# Side-chain changes in a minibinder against a DUF4404 family protein

The target was a DUF4404 family protein from Nevskiaceae, possibly a single domain of it.

Target sequence: MDRQRLHQDLTELRQELEGLPTDAEARQRLLALIRRIETRLDVPSAAESRESLVGGIDEAIAEFEVEHPRAALLLQRIVHTLSSMGI

The starting design was a 92-residue minibinder: SNNYTPAEIAYLKKYYQKKAEELSKILEKIIKETEKLGATEQDRLQIQLAKLFLEYLREAAEDDDINDAERRNKNLENLLKKMIARVERKKQ

In silico complex, binder last:
Amino acid sequence: MDRQRLHQDLTELRQELEGLPTDAEARQRLLALIRRIETRLDVPSAAESRESLVGGIDEAIAEFEVEHPRAALLLQRIVHTLSSMGI
Amino acid sequence: SNNYTPAEIAYLKKYYQKKAEELSKILEKIIKETEKLGATEQDRLQIQLAKLFLEYLREAAEDDDINDAERRNKNLENLLKKMIARVERKKQ
């Protein structure tokens, strides 16, 4: 259930990404962040620490919370789900 | 890591529970002022995000997860500052 919910939130986040200008650096940062989350989820011995990934998610939430609050909401749900899974 | 003593955890639990109540009152004021000035969809989504931060702060404090509580508290405080600034700009 947590993995299925997480994949759904990531799918919705990718949809929000499609609404950003294709040449925006914010779009590329969000895409890179999504890939980092997916790597941590799919690779048990991922090199990136949980603290580093959570920090990156928190930075993205702060970046998007004013102009793209739906993306910030999805990121906040994602970091919460990751915490509950101990990932 | 979570290297707090039991006494420190008990103190910080109460600290973050009190912070949650203080920030809840601030959020209530922001919601009322935002609605009075005419809430946009963006305003409503930011309010929803602030409510989610508050919910997770309360959960973290309940669970004695001090590091998560600190993170949720920082997120909520930063967002509330931005929302207050937005409300004040609308008044001018």

The site was mostly helical, running from target V54 to S83 with a short loop around V66 and E67. It mixed nonpolar side chains (I61, V66, P69, L73) with acidic ones (D58, E65) and the polar Q76 and H80. The binder faced it with its second and third helices.

Every structure and outcome described here was computed, and none was measured. Each design carried one change and was compared with the current lead, the best design up to that point.

## L49->K

Binder L49, in helix 2, lay against target E65, A72, L73 and Q76. Changing it to lysine sharply reduced predicted binding, and the complex could no longer be modelled with confidence. Although target E65 offered an opposite charge, the lysine probably could not replace the nonpolar packing against A72 and L73.

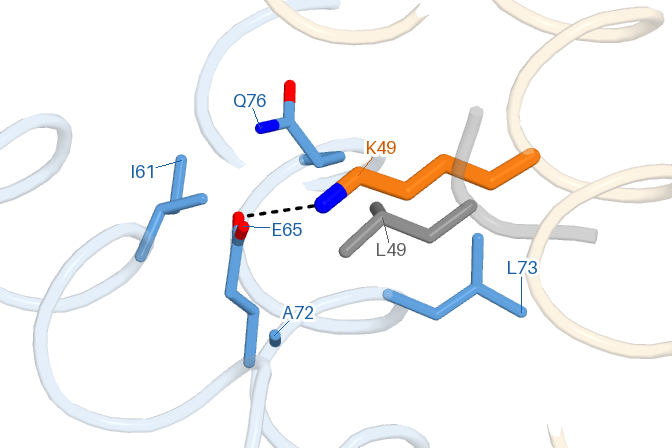
The L49->K change near target E65, A72, L73 and Q76, with the old side chain gray, the new one orange and target residues blue. These views use one predicted model apiece and draw its polar contacts as dashes; the text counts only contacts that most of the models share.

## Q46->I

In helix 2, binder Q46 hydrogen-bonded to the backbone of target E65 and rested on P69. With isoleucine here, predicted binding improved, and this design became the current lead. I46 gave up the hydrogen bond but packed against both V66 and P69. Covering these nonpolar target residues was probably worth more than a bond that water could also supply.

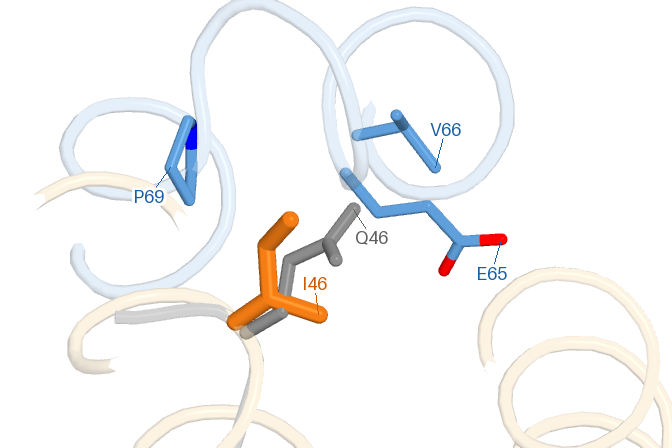
Q46->I beside target E65, V66 and P69.

## Y56->K

Farther along helix 2, binder Y56 lay against target Q76 and H80. Lysine in its place reduced predicted binding. K56 formed a hydrogen bond to H80, but the ring's packing disappeared, as did binder E59's bond to H80 and binder R71's contact with target V54. A thin, flexible chain seemed a poor substitute for a broad aromatic face.

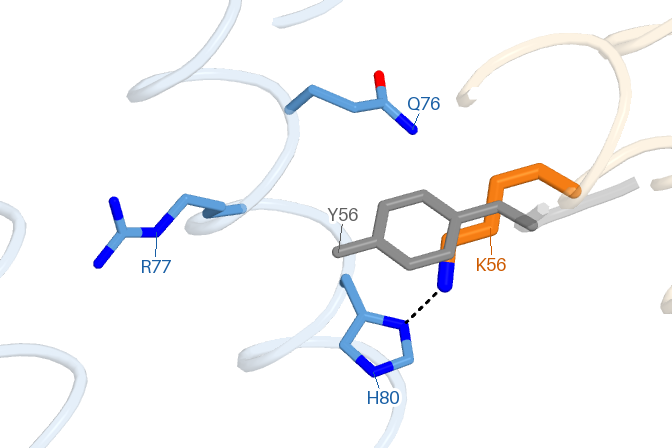
Y56->K with target Q76, R77 and H80.

## L45->V

Binder L45, in helix 2, touched target P69. Shortening it to valine left predicted binding essentially unchanged, and the lead kept its leucine. V45 still met P69 and also touched target R70, which suggested that leucine's full length was unnecessary.

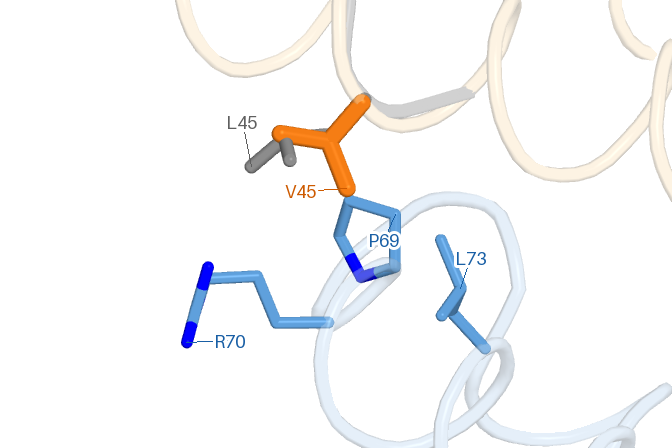
L45->V near target P69, R70 and L73.

## R71->W

From helix 3, binder R71 packed against target V54 and formed a salt bridge with D58. Predicted binding was reduced when it became tryptophan. The ring only grazed D58, and its lack of a positive charge was the likely weakness. Contacts gained by binder E41 and L45 with target R70 did not make up the difference.

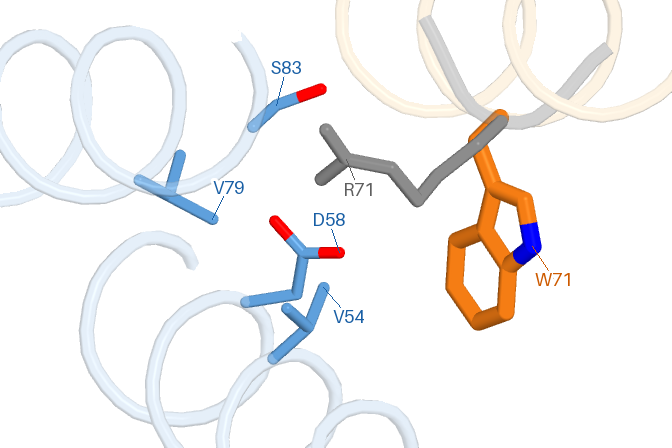
R71->W among target V54, D58, V79 and S83.

## K82->R

Binder K82, also in helix 3, hydrogen-bonded to the backbone of target A62, packed against E65 and V66, and made a salt bridge with E65. Exchanging it for arginine greatly reduced predicted binding. R82 kept the packing and the salt bridge but lost the bond to A62. Lysine's compact amino group may have reached both partners in a way that the wider, flat guanidinium could not.

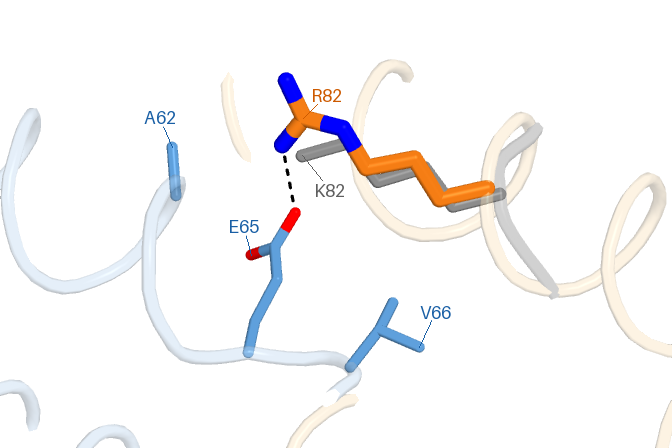
K82->R beside target A62, E65 and V66.

## L49->M

In the current lead, binder L49 contacted target E65, A72 and L73. Methionine was put in its place, and predicted binding was markedly reduced. M49 retained A72 and L73 but no longer met E65. Nonpolar character alone was apparently insufficient, and the unbranched chain may have filled the space less well.

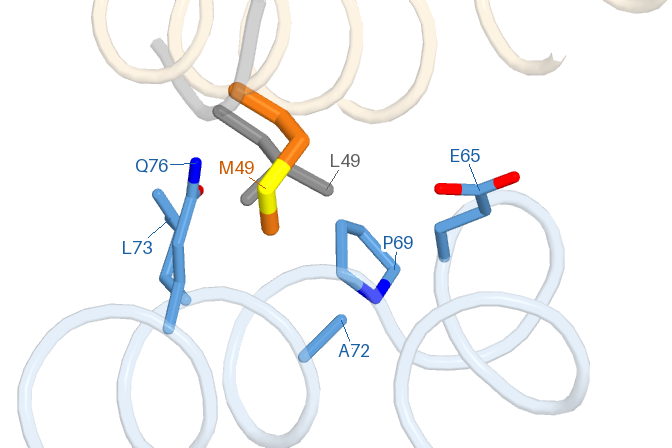
L49->M with target E65, P69, A72, L73 and Q76.

## Y56->L

The ring of binder Y56, which covered target Q76 and H80, was replaced by leucine. This design showed greatly reduced predicted binding and gave no reliable arrangement of the complex. Leucine is shorter than tyrosine and has neither a flat face nor a polar tip, so it probably matched these polar target residues poorly.

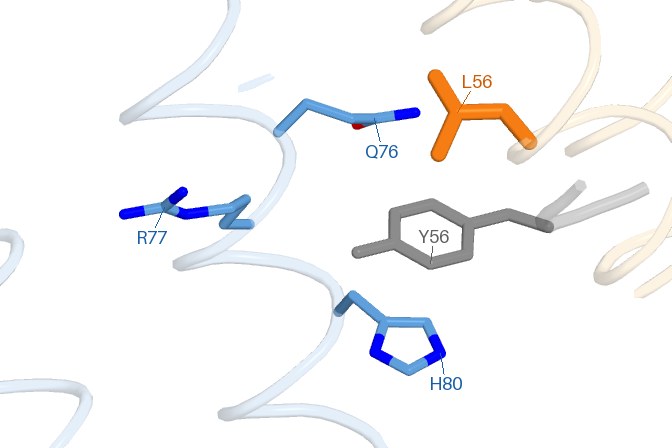
Y56->L laid onto the current lead's pose, near target Q76, R77 and H80.

## L45->A

Binder L45, resting on target P69, was trimmed to alanine. Predicted binding was reduced by a wide margin, and the binder's placement became uncertain. Lost contact with P69 was a possible cause, but without a dependable structure there was no evidence that side-chain size was responsible.

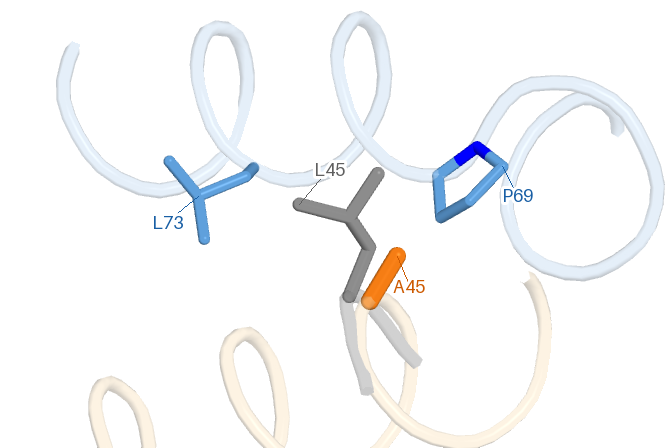
L45->A beside target P69 and L73.

## K82->E

Glutamate reversed the charge of binder K82, the partner of target A62, E65 and V66. The result was a large reduction in predicted binding, with no trustworthy model of the complex. A carboxylate would be expected to repel E65 and could not donate a hydrogen bond to the backbone of A62.

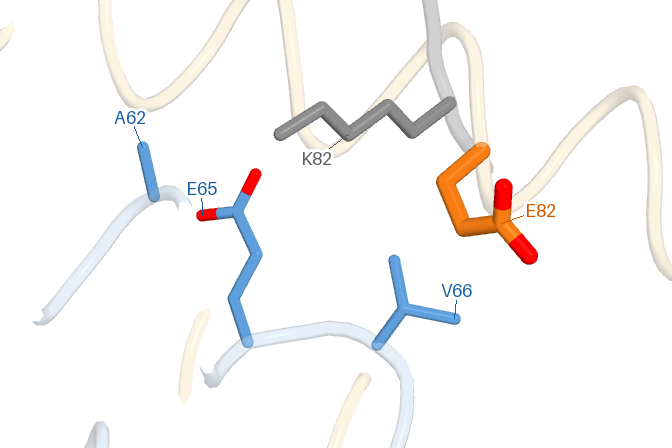
K82->E with target A62, E65 and V66.

## L52->A

Binder L52, in helix 2, leaned on target Q76. With alanine there, predicted binding was about the same, and the change was not carried forward. A52 made no consistent contact with the target, implying that the leucine had contributed little.

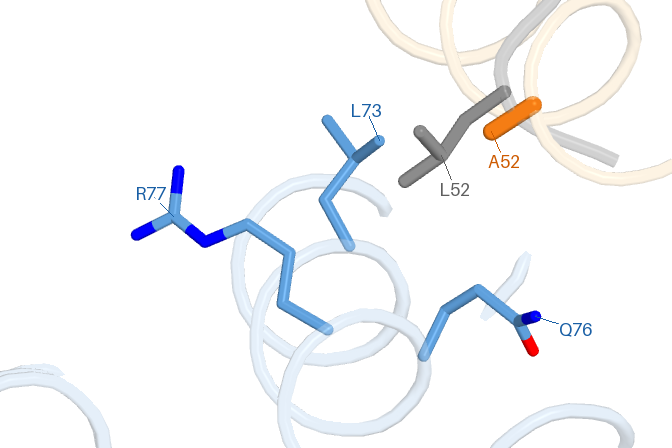
L52->A near target L73, Q76 and R77.

## L49->I

Binder L49, set against target E65, A72 and L73, was changed to its isomer isoleucine. Predicted binding was strongly reduced. I49 kept E65 and L73 but touched P69 instead of A72. Elsewhere, binder Y56 lost its packing on target Q76, and binder K82 its packing on E65. Moving the branch closer to the backbone seemed to disturb the fit along the interface.

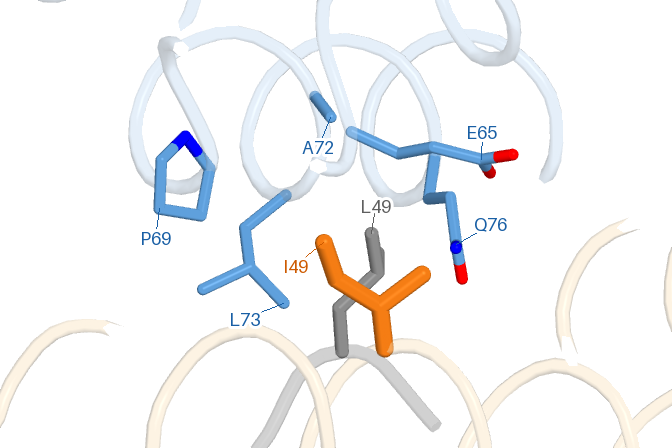
L49->I among target E65, P69, A72, L73 and Q76.

## Q42->Y

Binder Q42, in helix 2, hydrogen-bonded to the backbone of target V66 and touched P69. Substituting tyrosine led to much reduced predicted binding. Y42 preserved both interactions and added packing against V66, but binder I46 and K82 lost their own contacts with that valine. The large ring may have gained its contact by crowding out more useful ones.

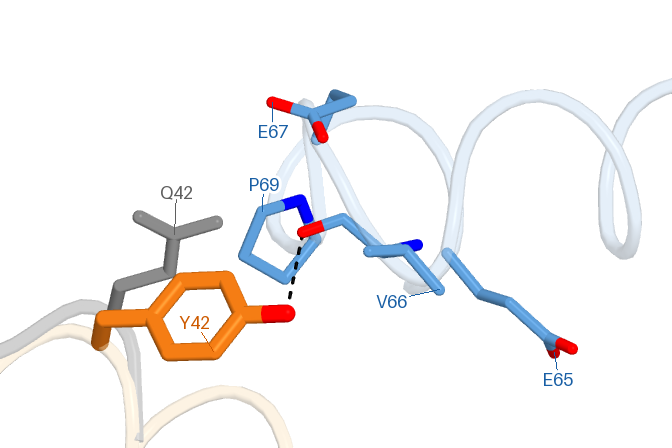
Q42->Y with target E65, V66, E67 and P69.

## F53->Y

In helix 2, binder F53 lay against target I61 and Q76. Adding a hydroxyl to make tyrosine reduced predicted binding. Y53 touched the same target residues, and binder L45 gained a contact with target R70, so the contacts did not explain the loss. The hydroxyl found no hydrogen-bond partner on the target that might have offset any cost of burying it.

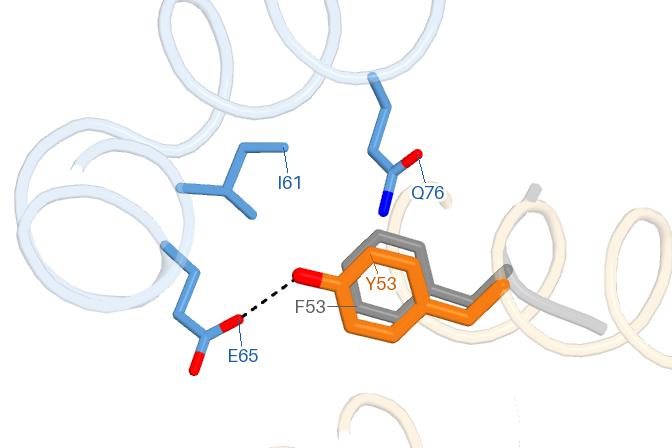
F53->Y beside target I61, E65 and Q76.

## L52->I

Isoleucine replaced binder L52 where it met target Q76. Predicted binding remained much as before, and the lead stood. I52 only brushed target L73 and Q76. As with alanine, weakening the contact at this position appeared to cost little.

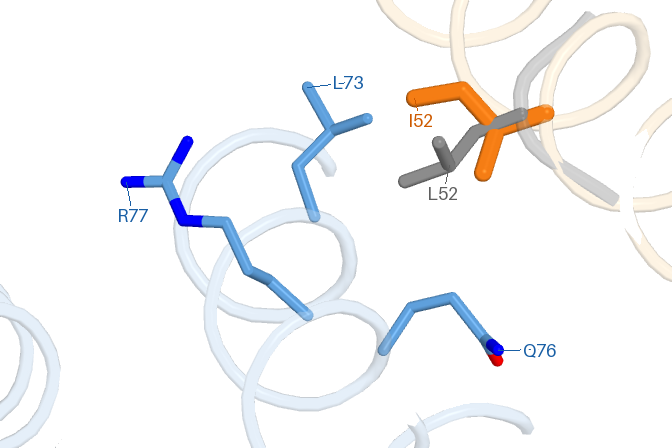
L52->I near target L73, Q76 and R77.

## R71->T

Binder R71, which reached target V54 and paired with D58, was changed to threonine. Predicted binding was severely reduced, and no convincing bound structure emerged. Short and uncharged, threonine presumably could provide neither the packing nor the salt bridge. The comparison with tryptophan, which also lacked the charge, pointed to the value of pairing with D58.

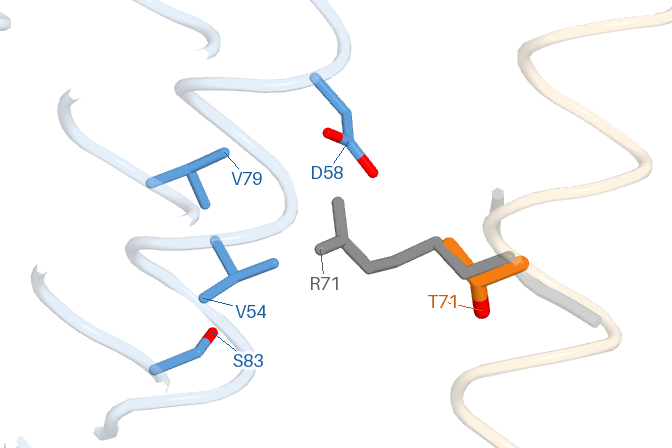
R71->T laid onto the current lead's pose, with target V54, D58, V79 and S83.

## L45->G

Changing binder L45 to glycine removed the side chain that had rested on target P69. Predicted binding improved, making this design, which also carried I46, the current lead.

G45 made only glancing contact with P69. Binder L52 shifted from target Q76 to L73, while binder Q42 lost its contact with P69 and binder Q48 its contact with L73. The helix may have settled slightly differently, but these contacts did not explain why glycine helped when valine was neutral and alanine was so costly.

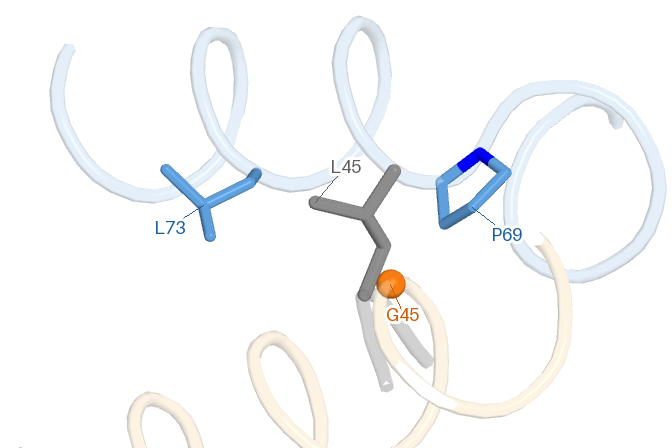
L45->G beside target P69 and L73.

## F53->K

Binder F53, still packed against target I61 and Q76, was changed to lysine. This improved predicted binding, and the design took over as the current lead. K53 formed a salt bridge with target E65 and a hydrogen bond to Q76. Unlike tyrosine, it found polar partners, which probably outweighed the lost packing on I61.

Binder L52 regained target Q76, and binder N75 hydrogen-bonded to target D58. Meanwhile, binder R72 lost a hydrogen bond to Q76, and binder R71 lost its packing on D58 while keeping the salt bridge.

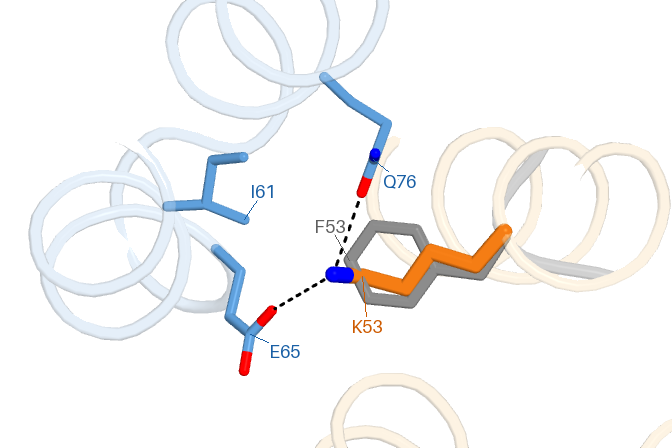
F53->K with target I61, E65 and Q76.

## The resulting design

The best design overall combined Q46->I, L45->G and F53->K. Its interface was modelled with confidence, and its predicted binding was greatly improved over the starting design.

Final sequence: SNNYTPAEIAYLKKYYQKKAEELSKILEKIIKETEKLGATEQDRGIIQLAKLKLEYLREAAEDDDINDAERRNKNLENLLKKMIARVERKKQ

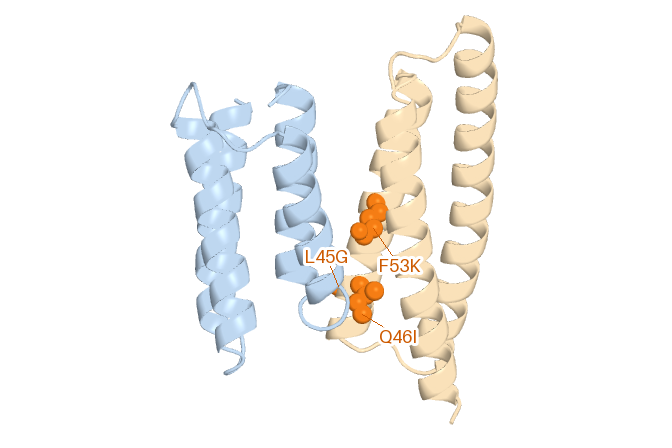
The whole final complex, with the target pale blue, the binder pale orange and the side chains that differ from the start as orange spheres.

## What the target wanted from a binder

The predictions favored closely fitted nonpolar side chains on the target's nonpolar patch. Binder position 49 needed leucine against target A72 and L73, and even methionine and isoleucine were poor replacements. At binder position 46, isoleucine suited target V66 and P69 better than glutamine did. Toward target Q76 and H80, binder position 56 did best with tyrosine's ring.

The target's acidic residues were best met by well-placed positive charges. The predictions favored binder R71 opposite target D58, and binder K53 and K82 around target E65. Geometry seemed to matter alongside charge, since arginine at position 82 kept the salt bridge, missed the backbone of target A62 and fared far worse.

Binder position 52 tolerated both substitutions tried. Position 45 did best as glycine, but followed no simple rule of size. The predictions argued against tyrosine at binder positions 42 and 53, lysine at 49, lysine or leucine at 56, a negative charge at 82, and removal of the positive charge at 71.